# Mutations at the interface between an antibody Fv and a MoaD/ThiS family protein

The target is a MoaD/ThiS family protein from Clostridia, possibly a single domain of it: MDIHVKLYGLLRRYGNENGGITLHMVSGITVQDVLNELKIPKGLYALTVVNGSVVKPETKLEEDKIEIIVYPPVNGG

The starting binder is an antibody Fv: VH: QVQLQQWGAGLLKPSETLSLTCGVYGESLGNYIWSWVRQPPGKRLEWIGEIYDKVYIAYHPSLKSRVTISLDMSKNQFSLNLTSVTAADTAVYFCARGSLTASGHLDPWGQGTLVTVSS VL: DIQMTQSPSFVSASVGDRVTITCRASQGIYNYLAWYQQKPGKAPKLVIYAADTLHSGVPSRFSGSGSGTEFTLTISSLQPEDFATYYCQHNYDLISFGQGTKLEIK

In silico complex, binder last:
């Protein structure tokens, strides 16, 4: 499956310089497996979005093309 | 079918607080980012900030110390407060719905509210 | 901070003309780009998102292309109602807009 990951703010240090990351992973993995592949620590993200829907990291990825957006925690807004 | 309607005071004196409200009709506030954008007369659009529920909020760095965006889930409304206004804050202010996609596009938009700060 | 530069700043064209507007980003933004149309006294309207995806209800004469740092909006056959200012918008980081391209009918 093809996974495009968009990272916000400080999370972009876990990505590449070209504005996003494309991963090719086996089917049946979770959002958490993707976050682990990128080496993103559990405490640095607050919101995960898959194909326009807010999901939990345990959510299984079942589509052929996946867009994941990862947002950092609230900055004391 | 979704419509955004905005209201609030349009004439302020320096140092007052700008306060605008956006009502959302035809859907609930859940599952979307809610944004404020302003446009000074004759100038480009300037994003102010955005909010998703109580878990994500972001503000333009130049406004961060003066701006607050809030949601009221019971009224299906969101608001903008900008403190300590000056003439530089004179603009048309828009609310908009933000997508939860990587493009982060804004659709629909409110009708706009001209806010004038007297000198 | 990502700078969005549009060119040209003004276009004067006739009905039926093909018009192309360019938006350049100061760094790569992948396809995190939208195009908006704004008429005087009105809120912007979404035309294109994700660089090349036509928004629902927008006429098929509008198209978008590009990725990375250079993007275009094309109107294949200009109509009288297309007179407006056009803005590009990135969402690679915090949202920002280009300075606009004013499209005037000759």

Residues are numbered sequentially along each chain, rather than by an antibody scheme. All structures and effects on binding described here come from computational prediction, not laboratory measurement.

The heavy chain covers a largely hydrophobic target surface formed by L47, V49, G52, V54, Y71 and V74, and reaches the strand residues K6 and E67. The light chain meets a more polar region, including target H4, K6, Y8 and helical R12. Each trial mutates the best design so far, called the reference, and is compared with it.

## Trial 1: heavy-chain Y52E

If we introduce heavy-chain Y52E, the prediction is looser binding. This CDR-H2 tyrosine rests against target L47 and V54, and the glutamate variant has no reliable pose. A carboxylate is probably costly to bury against aliphatic side chains that cannot replace its bonds to water. The starting design remains the reference.

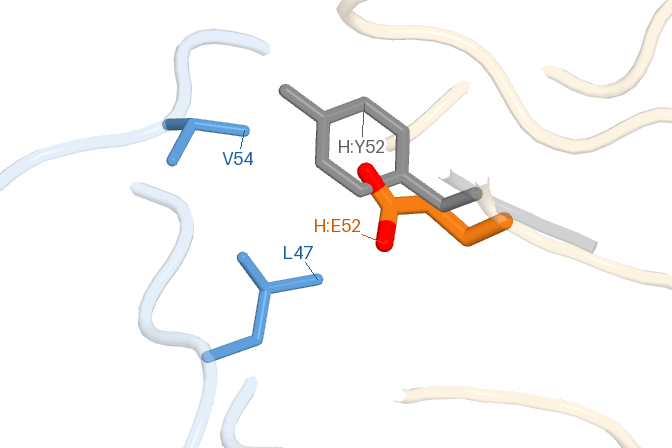
Heavy-chain Y52E beside target L47 and V54, with the old side chain gray, the new one orange and target residues blue. Dashes in these pictures mark polar contacts in a single prediction; a bond that most other predictions lack is treated as absent in the text.

## Trial 2: heavy-chain Y56N and L100N

Heavy-chain Y56N and L100N are predicted to weaken binding greatly. In the reference, Y56 in CDR-H2 lies against target Y71, and L100 in CDR-H3 covers target V49 and G52. The variant cannot be placed with confidence. Two small amides plausibly sacrifice nonpolar contact, although their effects cannot be separated, and neither is kept.

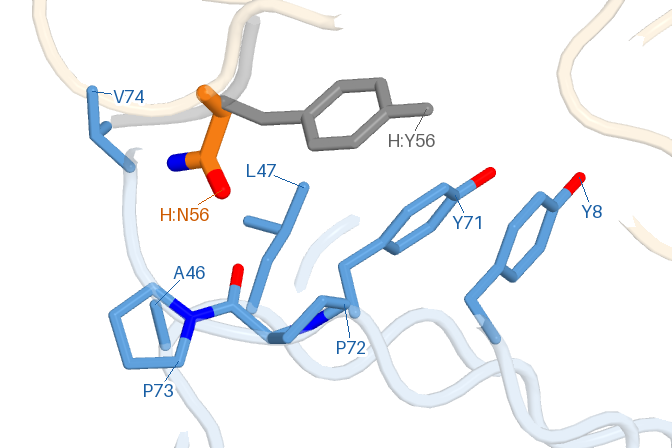
Heavy-chain Y56N, laid onto the earlier design's pose, near target L47, Y71 and V74.

## Trial 3: light-chain Y92F

With light-chain Y92F, the binder appears in the model to bind about as tightly. The CDR-L3 ring still touches target R12 but exchanges target G19 for N18, while heavy-chain A102 loses its packing against target K6. The hydroxyl seems to contribute little here, and the reference is unchanged.

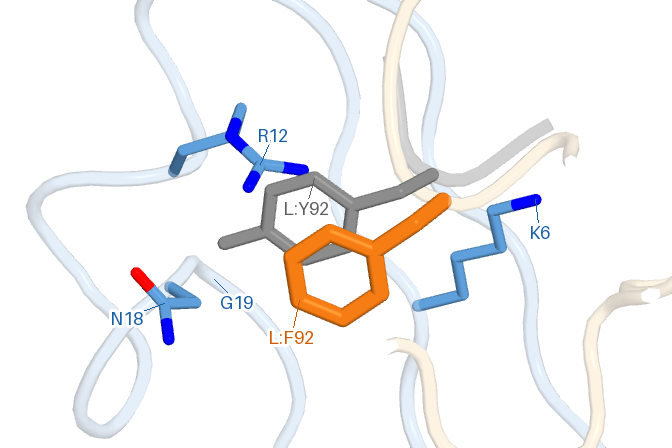
Light-chain Y92F among target K6, R12, N18 and G19.

## Trial 4: heavy-chain L100S and light-chain D93S

Heavy-chain L100S with light-chain D93S is flagged for a large predicted loss of affinity. Serine is too small to reproduce the leucine's cover of target V49 and G52, and lacks the charge with which D93, in CDR-L3, forms a salt bridge to target R12. No dependable pose emerges, and either change could be responsible. Both are discarded.

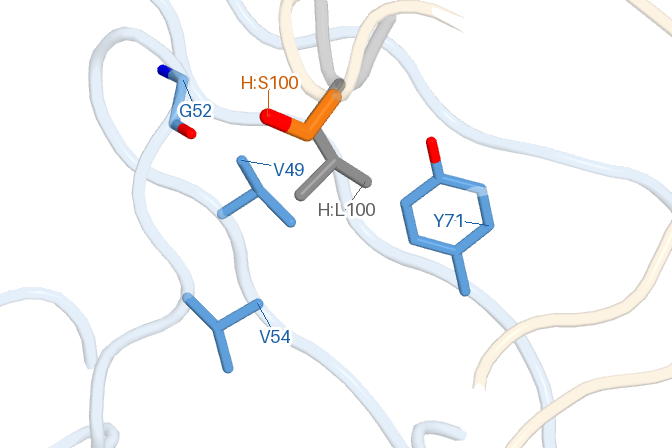
Heavy-chain L100S, laid onto the earlier design's pose, near target V49, G52, V54 and Y71.

## Trial 5: heavy-chain V55L and A102L, light-chain Y32D

If we introduce heavy-chain V55L and A102L with light-chain Y32D, we expect looser binding. V55 in CDR-H2 only grazes the target, whereas A102 in CDR-H3 sits against target K6 and E67, hydrogen bonding to both through its backbone. Y32 in CDR-L1 contacts target H4 and K6 and hydrogen bonds to H4 and the G19 backbone. The new pose is uncertain; crowding by leucine and loss of the ring are both plausible causes. The reference stands.

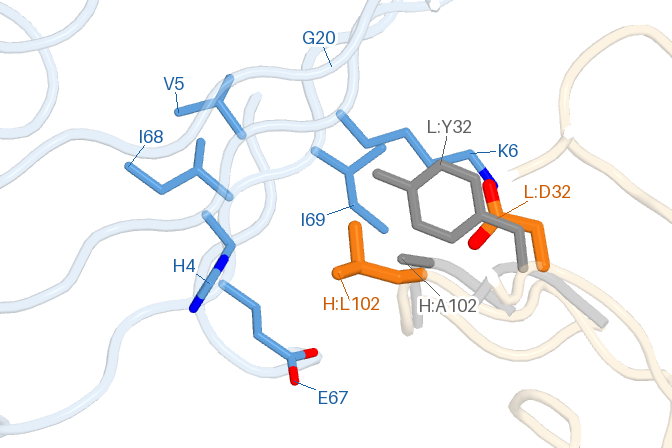
Heavy-chain A102L and light-chain Y32D near target H4, K6, G20 and E67.

## Trial 6: heavy-chain T101A

Heavy-chain T101A weakens predicted binding to the target. This CDR-H3 threonine only brushes target E67 and I69, yet the alanine variant has no reliable pose. Such marginal contacts do not explain the loss, though threonine may help shape the loop between heavy-chain L100 and A102. It is retained.

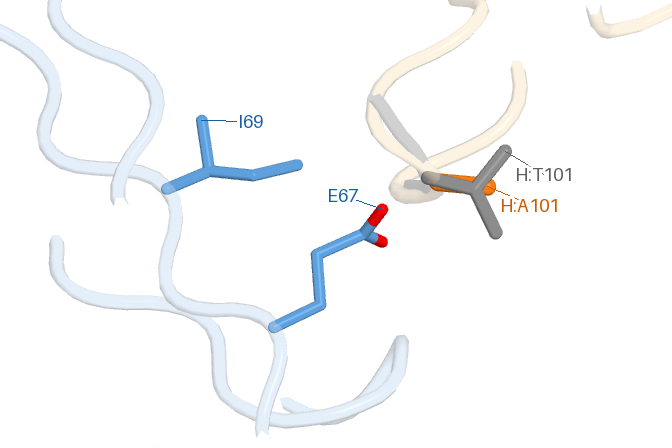
Heavy-chain T101A beside target E67 and I69.

## Trial 7: light-chain G28V and D93L

With light-chain G28V and D93L, the modelled binder appears to bind less tightly. G28 in CDR-L1 has no persistent target contact, while D93 pairs with target R12, and the variant's placement is unresolved. Leucine cannot form that salt bridge, but valine might also strain a loop that accommodates glycine. Neither mutation is adopted.

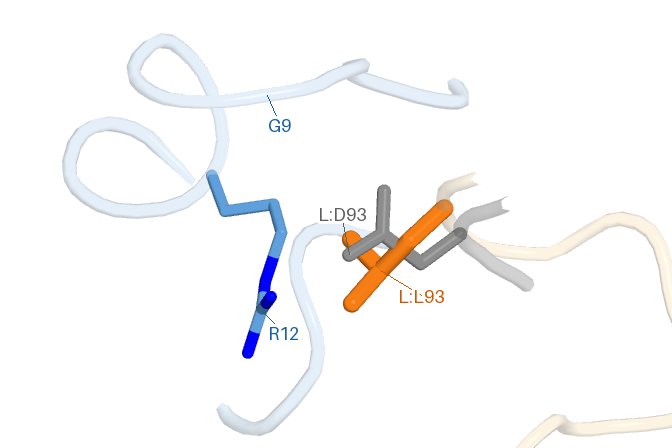
Light-chain D93L beside target G9 and R12.

## Trial 8: heavy-chain A102Y

Heavy-chain A102Y is flagged for a predicted loss of affinity. Alanine lies close enough to target K6 and E67 for its backbone to hydrogen bond with both, whereas tyrosine yields no trustworthy pose. A bulky ring probably prevents this close approach, a reading consistent with the leucine in trial 5. Alanine stays.

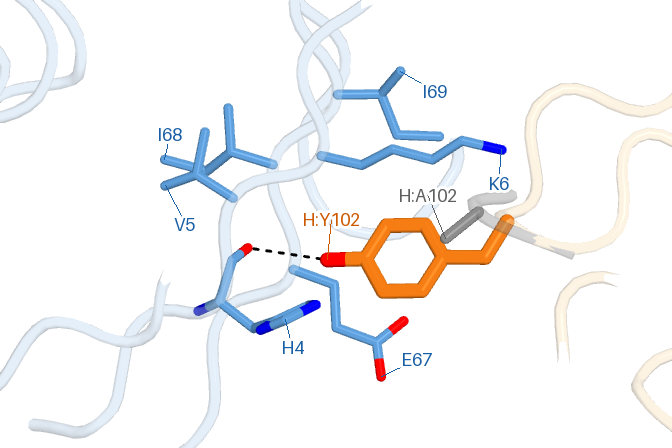
Heavy-chain A102Y near target K6, E67 and I69.

## Trial 9: heavy-chain Y52L and D53Q

If we introduce heavy-chain Y52L and D53Q, the prediction is tighter binding. Leucine retains the tyrosine's contact with target L47 and trades target V54 for Y71. At position 53, where aspartate had no lasting contact, glutamine lightly touches target L47 and V54. Both changes make CDR-H2 less polar or less charged beside a hydrophobic surface, which may explain the gain, though neither is tested alone. This variant becomes the reference.

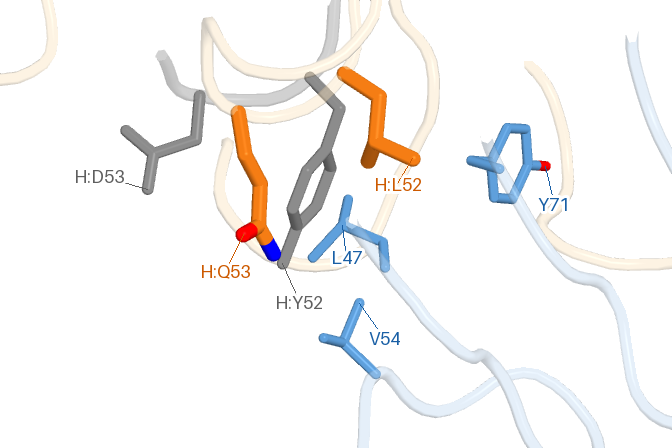
Heavy-chain Y52L and D53Q beside target L47, V54 and Y71.

## Trial 10: heavy-chain L52F and G98K, light-chain Y92K

Heavy-chain L52F and G98K, together with light-chain Y92K, are predicted to strengthen binding. Phenylalanine contacts target L47 and V54, giving up Y71. In CDR-H3, K98 hydrogen bonds to target Y8, which glycine did not reach. Light-chain K92 keeps the tyrosine's contact with target N18, gives up packing on R12 and G19, and hydrogen bonds to the E17 backbone.

Light-chain N91 also gains packing against target Y8, and light-chain D93 a hydrogen bond to the target G9 backbone. These additions may outweigh the repulsion expected from K92 lying near target R12, but no single mutation can be credited. All three enter the reference.

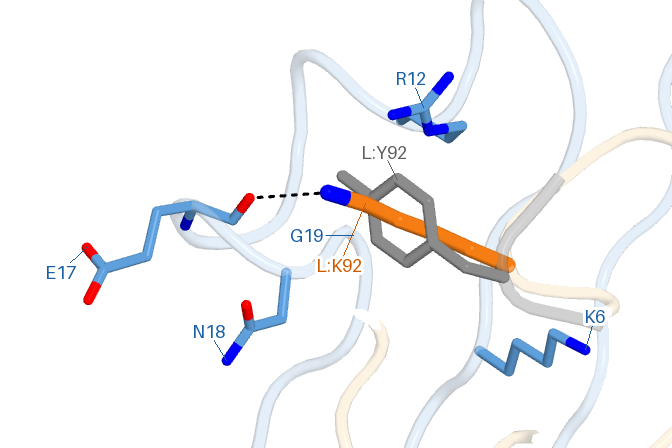
Light-chain Y92K among target R12, E17, N18 and G19.

## Trial 11: heavy-chain K54D

With heavy-chain K54D, the binder appears to bind much more tightly in the prediction. The CDR-H2 lysine only skims target V74, and aspartate makes no stable contact, so direct interactions do not explain the result. The gains lie further along the heavy chain: I57 and Y59 form backbone-to-backbone hydrogen bonds with target P73 and N75, respectively, and A58 settles against N75. The charge reversal may favor a loop conformation that pairs with the target's C-terminal tail. K54D is carried forward.

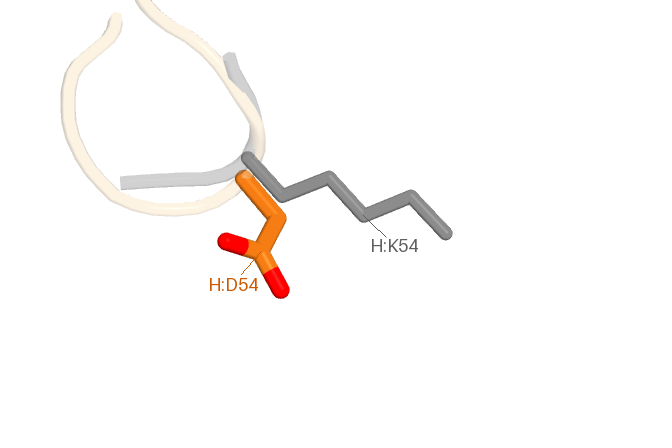
Heavy-chain K54D, with no target residue close enough to be drawn.

## Trial 12: light-chain D93F

Light-chain D93F is flagged for a large predicted drop in affinity. Phenylalanine still touches target R12 but forfeits the salt bridge and the hydrogen bonds to target N75 and the G9 backbone. The heavy chain also loses the three tail contacts gained in trial 11. Aspartate thus seems both to pair with the arginine and to steady the tail, consistent with the earlier serine and leucine variants. It is retained.

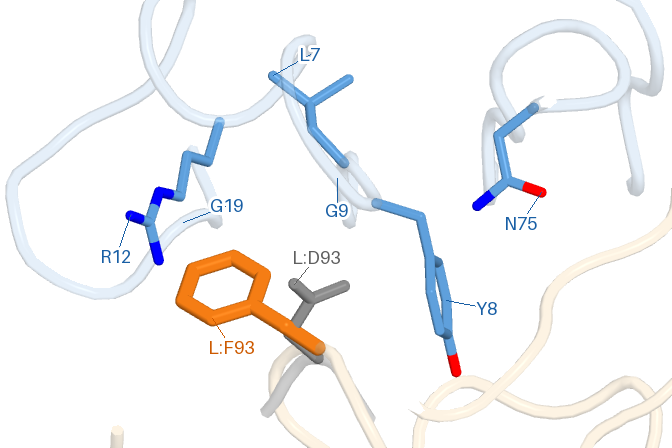
Light-chain D93F near target G9, R12 and N75.

## Trial 13: heavy-chain A102S, light-chain Y30D and L94T

If we introduce heavy-chain A102S with light-chain Y30D and L94T, we expect much looser binding. S102 preserves the backbone hydrogen bonds and replaces packing on target E67 with a further hydrogen bond. In CDR-L1, D30 loses the tyrosine's contact with target H4 and only grazes N18. In CDR-L3, T94 touches target G77 where leucine covered N75 and G76.

Heavy-chain A58 and light-chain D93 also lose their contacts with target N75, and heavy-chain K64 its packing on G77. Reduced cover of H4 and the tail may be responsible, but the mutations are not separated and none is kept.

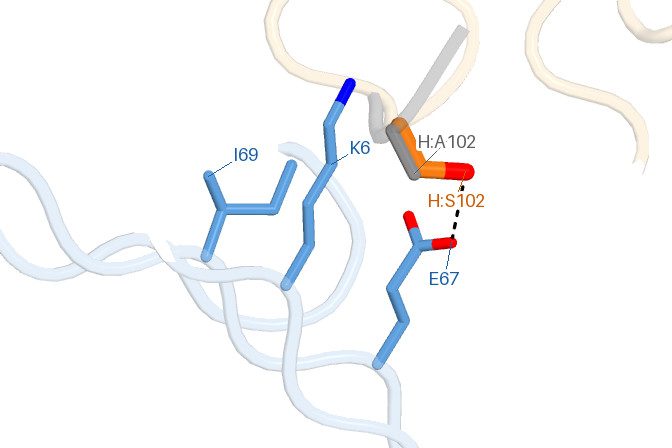
Heavy-chain A102S beside target K6, E67 and I69.

## Trial 14: heavy-chain Y56L and T101V

Heavy-chain Y56L and T101V greatly weaken computed binding. Leucine still meets target Y71, and valine adds only a faint contact with target G52 to those with E67 and I69. However, heavy-chain I57 loses its backbone bonds to target P73 and N75, and A58 its contact with N75. Either mutation could disturb the tail indirectly, and the reference is unchanged.

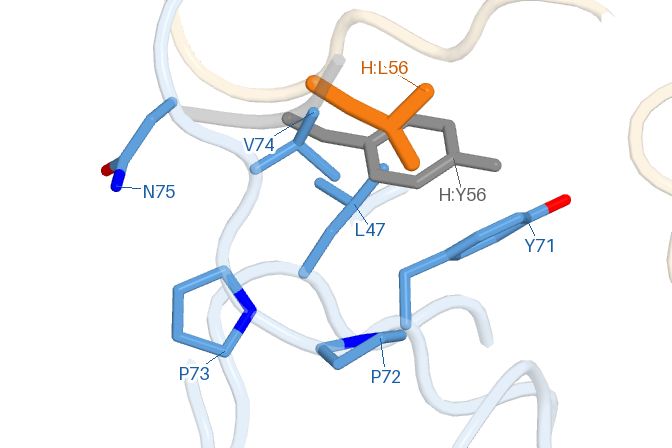
Heavy-chain Y56L near target Y71, P73, V74 and N75.

## Trial 15: heavy-chain F52M

With heavy-chain F52M, the modelled binder appears to bind far less tightly. Methionine touches the same target residues, L47 and V54, and new contacts arise elsewhere, at target L47, P72 and G19. Yet heavy-chain I57 and Y59 lose their backbone bonds to target P73 and N75, and K64 its packing on G77. Hydrophobicity alone seems insufficient: a flexible chain may support CDR-H2 less well than a ring. Phenylalanine stays.

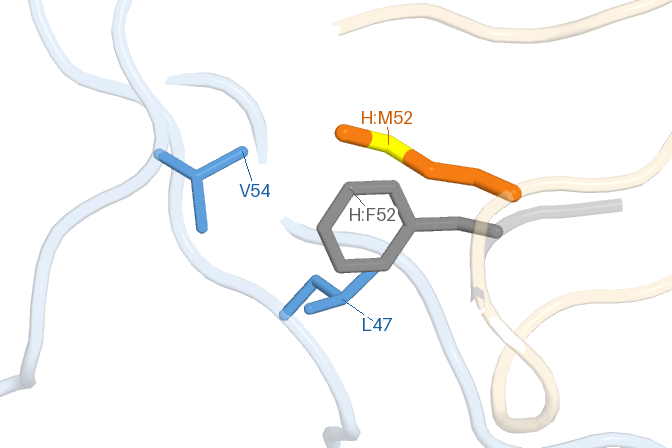
Heavy-chain F52M beside target L47 and V54.

## Trial 16: heavy-chain Y56F

Heavy-chain Y56F is flagged for a large predicted loss of affinity. The ring keeps target Y71 and adds N75, while heavy-chain V55 gains target A46. However, heavy-chain I57 loses its bond to target P73 and its packing on V74, and Y59 its bond to N75. The hydroxyl, also absent from the asparagine and leucine variants, seems to matter, although it has no identified hydrogen bond to the target that would explain why. The mutation is not kept.

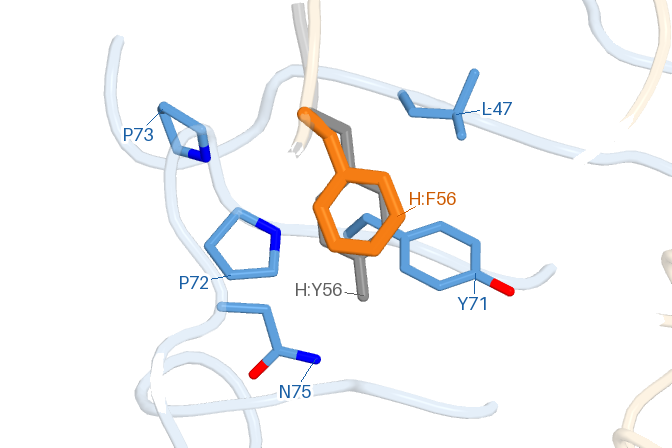
Heavy-chain Y56F near target Y71, P72, P73 and N75.

## What the predictions favor

The best design is that of trial 11, carrying heavy-chain Y52F, D53Q, K54D and G98K and light-chain Y92K. It has a confidently modelled interface and is predicted to bind far better than the starting design.

Its sequence is: VH: QVQLQQWGAGLLKPSETLSLTCGVYGESLGNYIWSWVRQPPGKRLEWIGEIFQDVYIAYHPSLKSRVTISLDMSKNQFSLNLTSVTAADTAVYFCARKSLTASGHLDPWGQGTLVTVSS VL: DIQMTQSPSFVSASVGDRVTITCRASQGIYNYLAWYQQKPGKAPKLVIYAADTLHSGVPSRFSGSGSGTEFTLTISSLQPEDFATYYCQHNKDLISFGQGTKLEIK

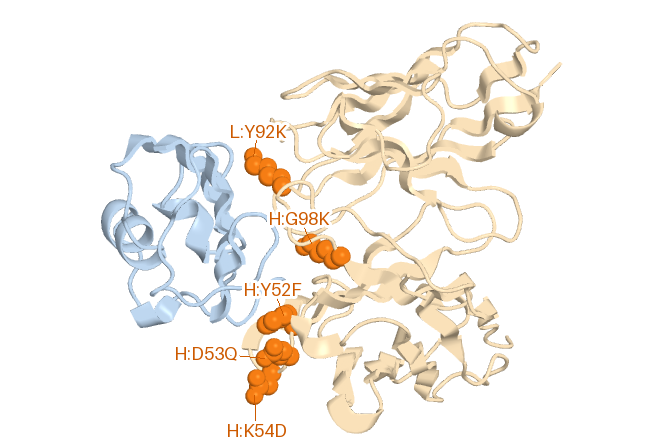
The final complex, with the target pale blue, the binder pale orange and side chains that differ from the start as orange spheres.

On the target's hydrophobic surface, the predictions favor heavy-chain F52 against L47 and V54, L100 over V49 and G52, and tyrosine specifically at heavy-chain 56, against Y71. Target K6 and E67 suit a small residue at heavy-chain 102, with T101 retained beside it. In the polar region, light-chain D93 supplies the negative charge for target R12, light-chain Y30 and Y32 cover H4, and light-chain N91 and heavy-chain K98 hydrogen bond to Y8. Light-chain 92 seems more tolerant, though its lysine, like K98, is tested only in combination.

The predictions also favor backbone pairing of heavy-chain I57 and Y59 with the target's tail, which appears once heavy-chain 54 is aspartate. They disfavor glutamate or methionine at heavy-chain 52, bulk at heavy-chain 102 and loss of the carboxylate at light-chain 93. Even conservative mutations that preserve local contacts are best avoided when they loosen the hold on target P73 to G77.